The target was the Phage-Barnase-EndoU-ColicinE5/D-RelE like nuclease 3 domain-containing protein from Katanobacteria.

Target sequence: MINTLVNLEDQEEIYTAKSPNGKTIRTHTDYWSKIKNVKHQELKYSLQDALGTISNPDFIHKSLKDDTMQIFYKTQEDGFCLICVVKALNGEGFLVTAYQTKKPKPKGELIWQK

Starting minibinder, 67 residues: QSPIFAIYRAYRRFRRESGLSEEEKQRFSSAFLDAFGDALENRSDFTPENQQEIFLRMLEAGLKALQ

Every structure here, and every verdict on binding, came from a computer's assessment of a modelled interface rather than from measurement.

We began with R15Y+D34L+F36L+L40V, which, modelled with the target, was seemingly a weaker binder. In the starting design, the binder's second helix rested F36 against target Y31 and F94, and L40 against target K87, F94 and V96, while its D34 formed a salt bridge with target K34. The mutant had no reliable pose. Shrinking the hydrophobic side chains and removing the charge could each have hurt.

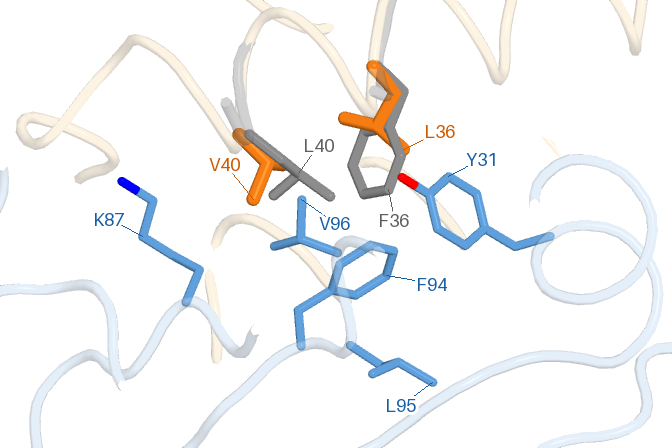
L40V and F36L near target Y31, K87, F94 and V96, with old side chains gray, new ones orange and target residues blue. These views use one predicted model apiece and draw its polar contacts as dashes; the text goes by what most predictions agree on, which may be fewer bonds.

The K25R mutant's predicted grip was about as tight as before. Neither lysine nor arginine at this second-helix position touched the target steadily, and the charge was conserved. Binder Y8 picked up a hydrogen bond to target H28, but the starting design remained the running best.

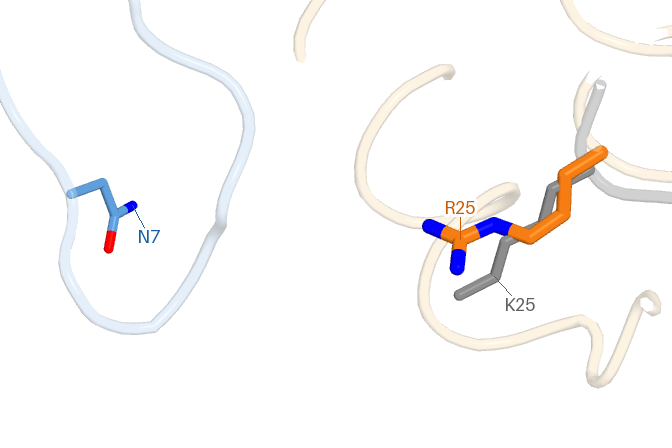
K25R beside target N7.

Once F5P+Y8R was introduced, the binder became weaker in the prediction. On its first helix, F5 had lain against target I14 and R26, and Y8 against target H28 and F94. Now the model could not place the binder with confidence. Proline can disrupt a helix, and arginine is a poor substitute for an aromatic ring, so either might have been responsible.

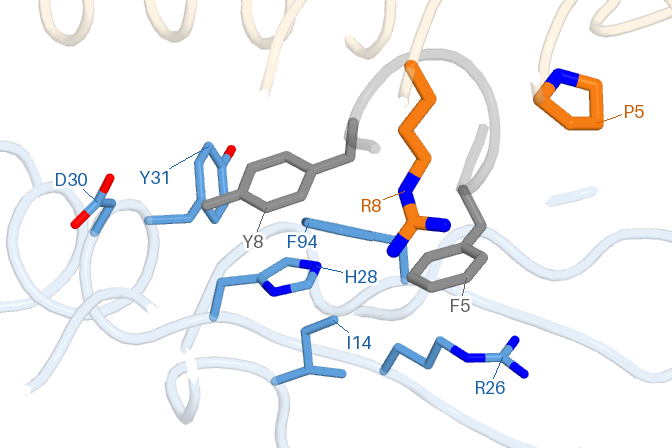
Y8R and F5P, laid onto the earlier design's pose, near target I14, R26, H28 and F94.

With Y11F, the strength of binding was expected to stay much the same. Removing the hydroxyl cost this first-helix residue its hydrogen bond to target D30, but binder R15 formed a salt bridge with that aspartate, perhaps compensating. The replacement was not kept.

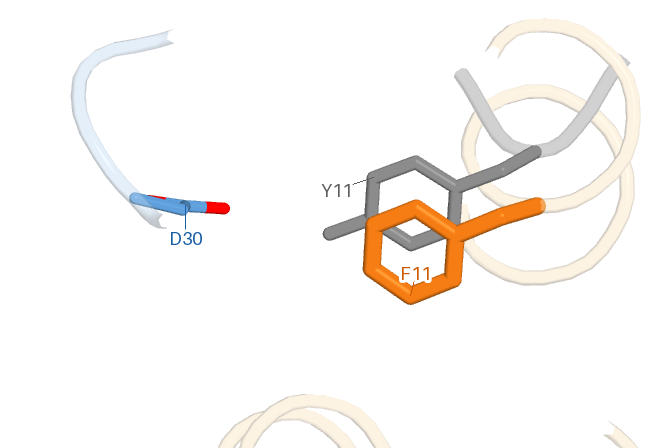
Y11F beside target D30.

The S2A+F5M+L40Q+F46L mutant showed far poorer predicted binding, and no dependable pose. Binder S2 had met target E92, partly through a backbone hydrogen bond, and the loop residue F46 had grazed target L89. The mutant also gave up the ring at binder position 5 and put a polar amide where L40 had met target F94 and V96. The individual costs could not be separated.

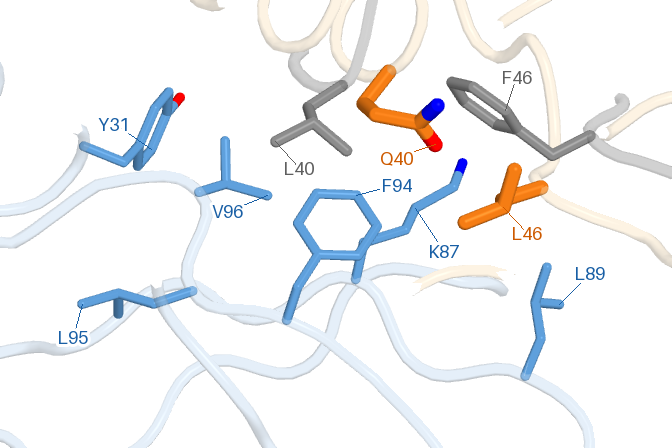
L40Q and F46L near target K87, L89, F94 and V96.

According to the prediction, L40Y+R43W made the binder far worse at holding the target. Binder L40 and the loop residue R43 had both made backbone hydrogen bonds with target K87. Such bonds depend on close approach, which bulky rings may have prevented, though the new complex was too uncertain to tell.

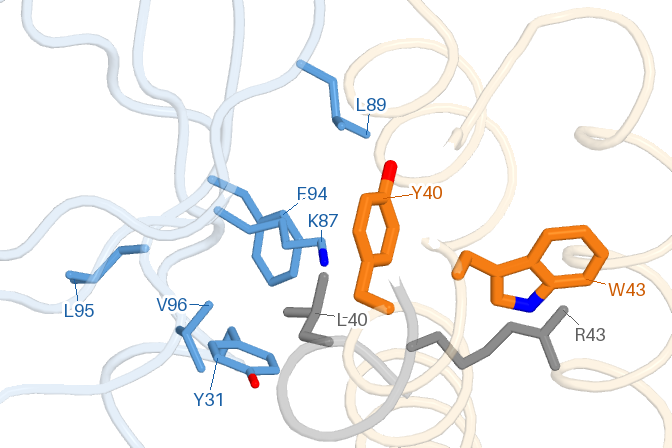
L40Y and R43W near target K87, L89, F94 and V96.

The modelled E22N+L33E mutant appeared to bind more weakly, with no convincing placement. Binder E22 had no steady partner, whereas L33, on the second helix, had leaned on target D30 and K34. A glutamate there might have been repelled by D30, although it was not tested alone.

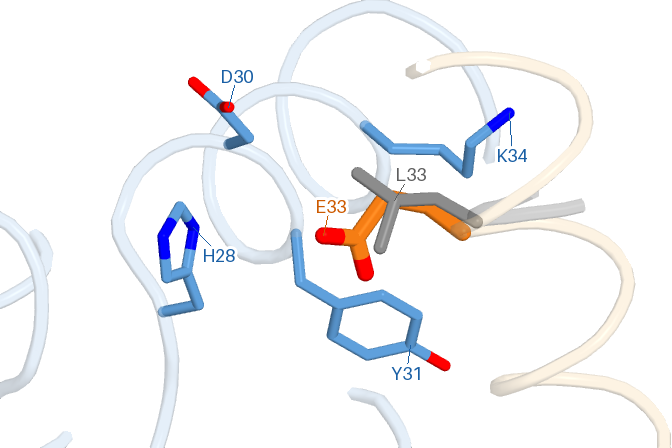
L33E near target D30, Y31 and K34.

The computed grip of E41L+S44D was looser than that of the running best. Leucine preserved binder E41's packing against target V96 but could not replace its salt bridge with target K39. In the following loop, the new aspartate sat at the fringe of target D66, a like charge, and K87. Binder S2 also lost its packing on target E92. Either change in charge could have contributed.

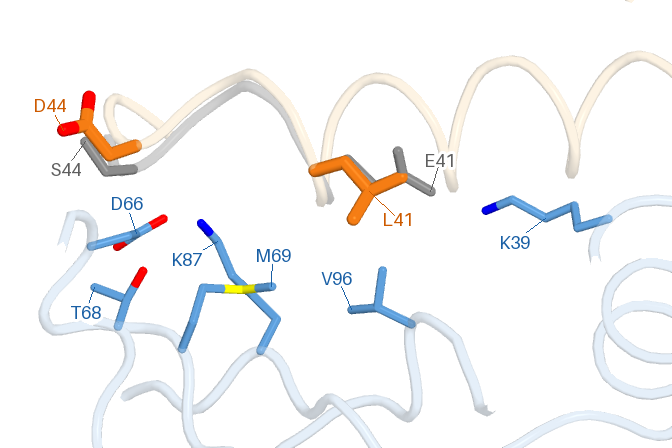
E41L and S44D near target K39, D66, K87 and V96.

With Y11F+K25R+L40A+S44Y in place, the design became a far weaker binder in the model and lacked a trustworthy pose. Y11F and K25R had each been harmless alone, so suspicion fell on the others. Alanine removed most of the side chain that had covered target F94 and V96, and tyrosine added bulk where a small serine had skirted target D66, T68 and K87.

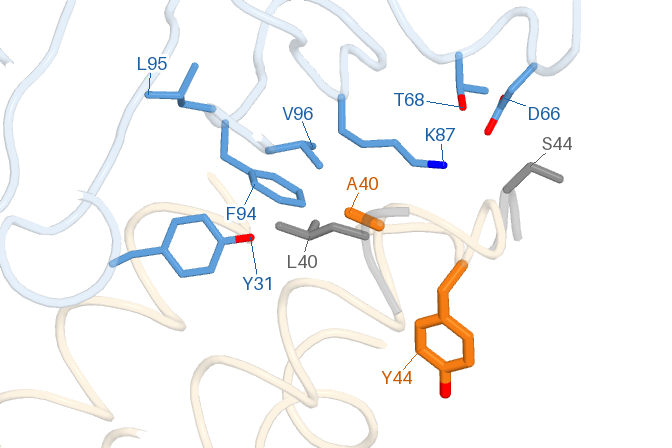
L40A and S44Y near target D66, T68, K87, F94 and V96.

When L33R was applied, the predicted strength of contact persisted essentially unchanged. The arginine packed against target Y31 and K34 and formed a salt bridge with target D30. Its long aliphatic stem apparently stood in for leucine, but the extra charge pair brought no clear gain, and leucine stayed.

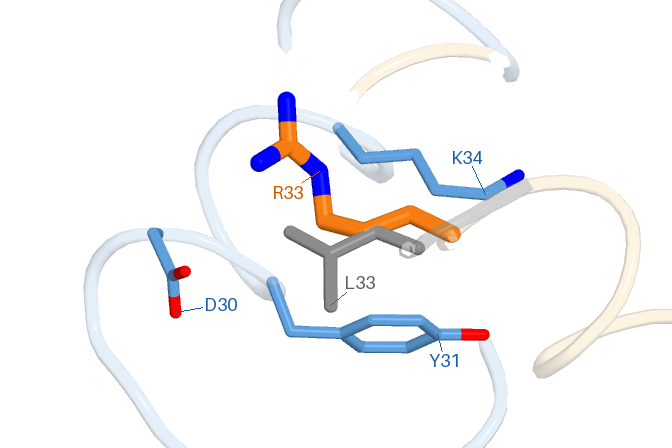
L33R among target D30, Y31 and K34.

S29D+F36D+R43M+S44G showed much poorer binding in the prediction, and its position on the target was unresolved. Binder S29 had been uninvolved, but F36D put a carboxylate where a ring had met target Y31 and F94, plausibly a costly exchange. The loop that approached target K87 changed too, so the blame could not be assigned.

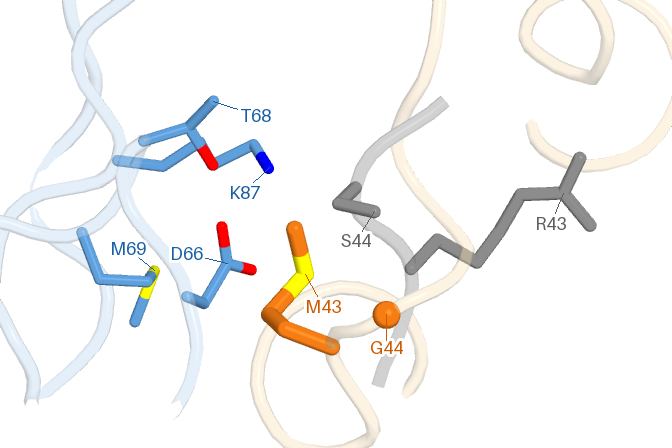
R43M and S44G near target D66, T68 and K87.

By the model's account, R15K left the binder no better or worse at holding on. Lysine formed a salt bridge from the first helix to target D30, where arginine had lacked a steady contact. Again, a new charge pair with D30 did not suffice, and the starting design stayed in place.

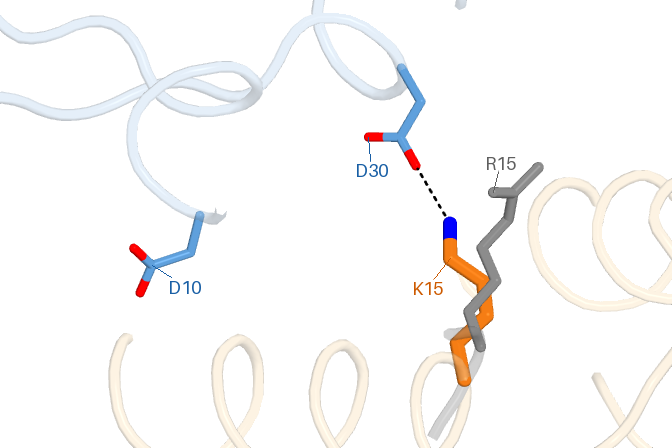
R15K near target D10 and D30.

A10S+E60A, modelled in the complex, was seemingly a stronger binder, and became the running best. Neither position, on the binder's first and third helices, touched the target steadily before or after. Elsewhere, binder R16 gained a salt bridge with target D10, and binder Y8 a hydrogen bond to target H28. Any benefit was presumably indirect; the contacts did not clearly explain it.

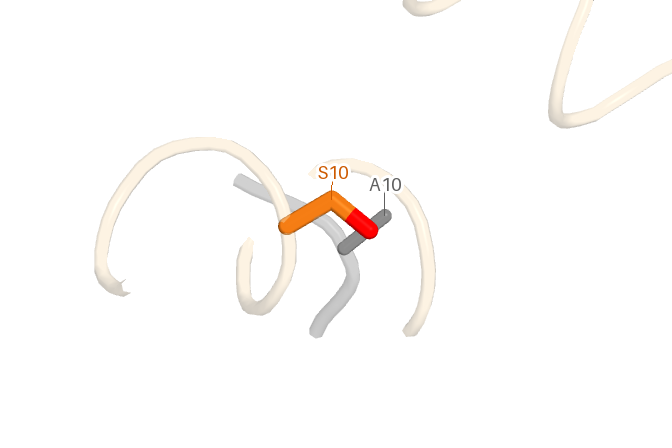
A10S, with no target residue close enough to be drawn.

Added to that design, R9D tightened the predicted grip and was carried forward. Arginine on the binder's first helix had only brushed target E9, whereas aspartate formed a salt bridge with target R26. The neighbouring binder F5 left target I14 and gained packing on E92 and G93. Binder Y8 lost its bond to target H28, and binder R12 its bridge to target D10, so complementing R26 seems to have outweighed those losses.

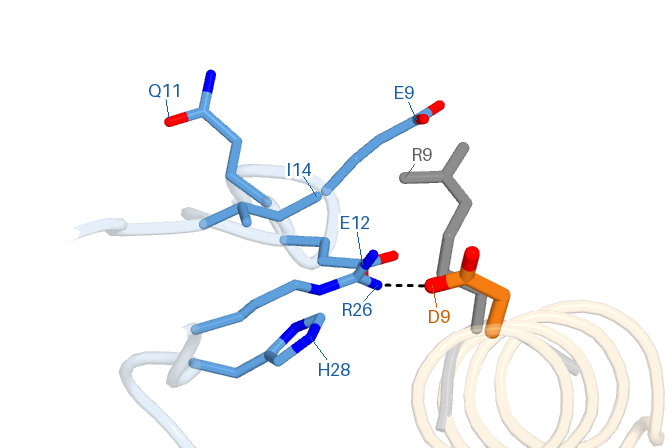
R9D near target E9, E12, I14 and R26.

Once S2M+L40Q was introduced, the computed binding became far weaker, and no pose was credible. The mutant altered both the binder's contact with target E92 and its leucine against target K87, F94 and V96. Every mutant that replaced L40 had fared badly, suggesting a need for leucine's shape and hydrophobicity, though none changed it alone.

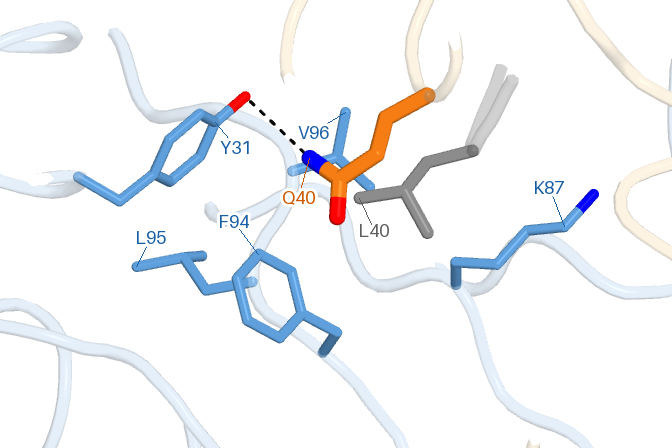
L40Q near target K87, F94 and V96.

With D34E, the hold on the target was expected to remain about level. The longer side chain lost the salt bridge with target K34 and made only glancing contact, which suggested that this bridge was dispensable. The running best kept its aspartate.

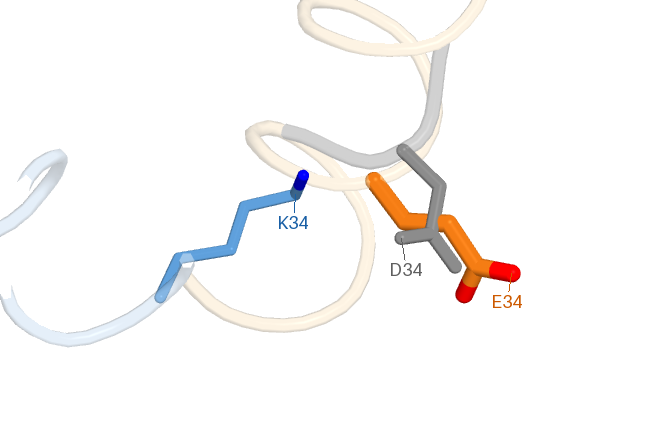
D34E beside target K34.

The F46N mutant showed far poorer predicted binding. In the running best, this loop phenylalanine packed against target L89; asparagine merely skimmed target T68, K87 and L89, and binder Y8 lost its packing on target Y31. Because the replacement stood alone, the loss belonged to it. The ring may have supported the binder's own loop as well as covering a hydrophobic spot.

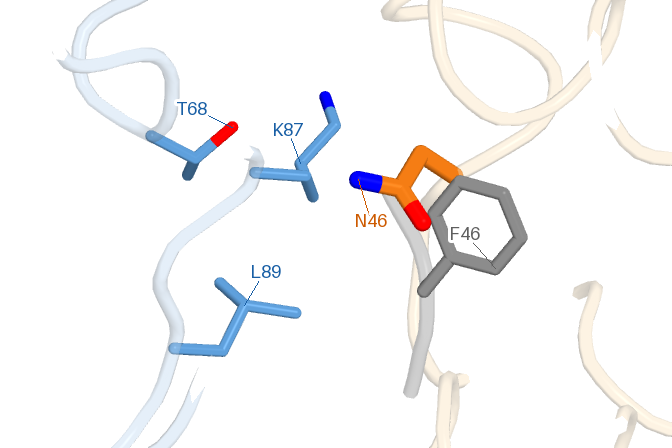
F46N near target T68, K87 and L89, with the old binder laid onto the new pose.

The prediction had F5H+E22R+F32Y+K64A holding the target better, and this became the running best. Histidine retained packing on target R26 and E92 and gave up F94, while adding hydrogen bonds involving the backbone, with R26 and G93. E22R removed a negative charge close to target D10, and binder positions 32 and 64 stayed out of steady contact. Binder R15 now bridged to target D30, and binder F46 shifted from target L89 to K87. The new hydrogen bonds and the relieved repulsion were both plausible causes, but neither was isolated.

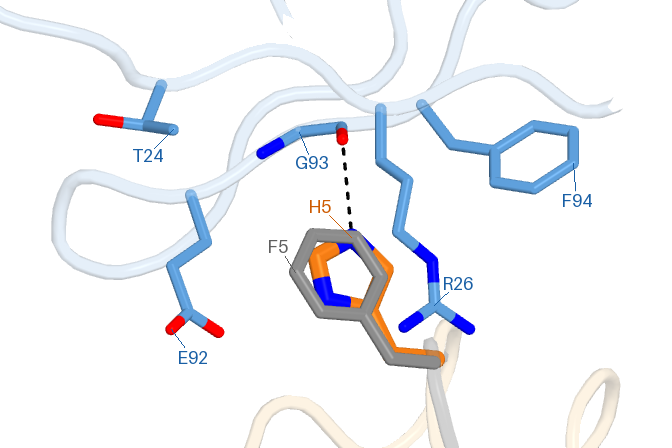
F5H near target R26, E92, G93 and F94.

The Y8F+D9R+R15P+D34L mutant looked like a much weaker binder in the model, and was discarded. Binder Y8 lost its hydrogen bond to target E12, along with packing on E12 and Y31. The other replacements removed salt bridges to target R26, D30 and K34, and one put proline inside the first helix. The pose shifted, pulling binder S2 off target E92 and breaking binder H5's bond to target R26. Undoing the helpful R9D probably accounted for part of the loss.

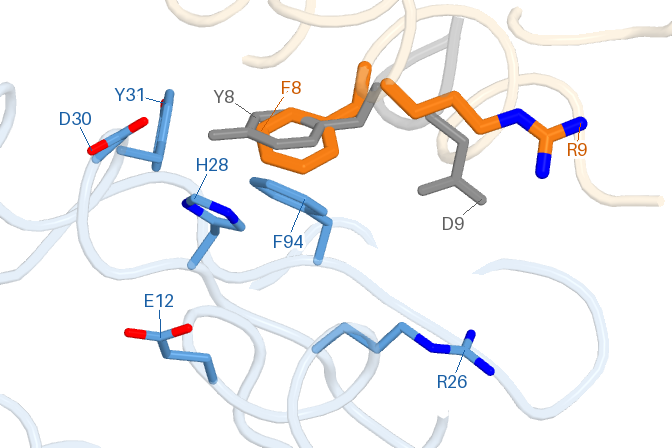
Y8F and D9R near target E12, R26, H28 and Y31.

The best design overall combined A10S+E60A, R9D and F5H+E22R+F32Y+K64A. It had a confidently modelled interface and was predicted to bind far better than the starting design.

Final sequence: QSPIHAIYDSYRRFRRESGLSREEKQRFSSAYLDAFGDALENRSDFTPENQQEIFLRMLAAGLAALQ

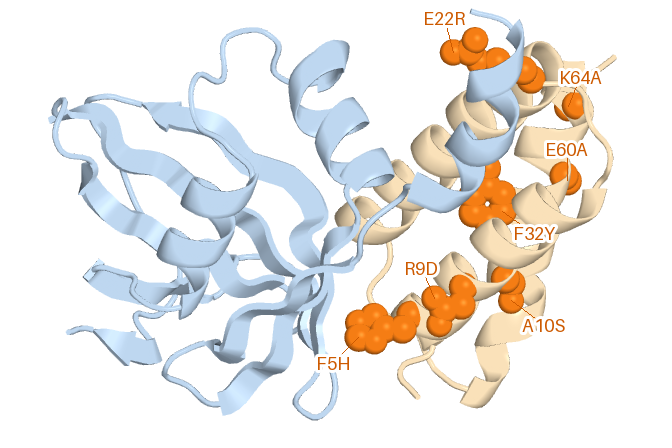
The final complex, with the target pale blue, the binder pale orange and side chains that differ from the start as orange spheres.

For this target, the predictions favored hydrophobic cover over Y31, K87, L89, F94 and V96, supplied by binder I4, Y8, F36, L40 and F46. The clearest single-replacement evidence supported a large nonpolar side chain at binder position 46 and an aspartate at position 9, facing target R26. Around that core, the best design placed binder S2 at target E92, a hydrogen-bonding histidine at position 5 by target R26 and G93, binder E41 opposite target K39, and binder R43 by target K87. Binder positions 11, 15, 33 and 34 tolerated the single replacements tried, and extra salt bridges to target D30 brought little by themselves.

The predictions argued against a small polar residue at binder position 46 and against arginine at position 9. Less certainly, because these changes came in combinations, they disfavored proline in the first helix, shrinking or charging F36, an acid at position 33, and making L40 smaller, bulkier or polar.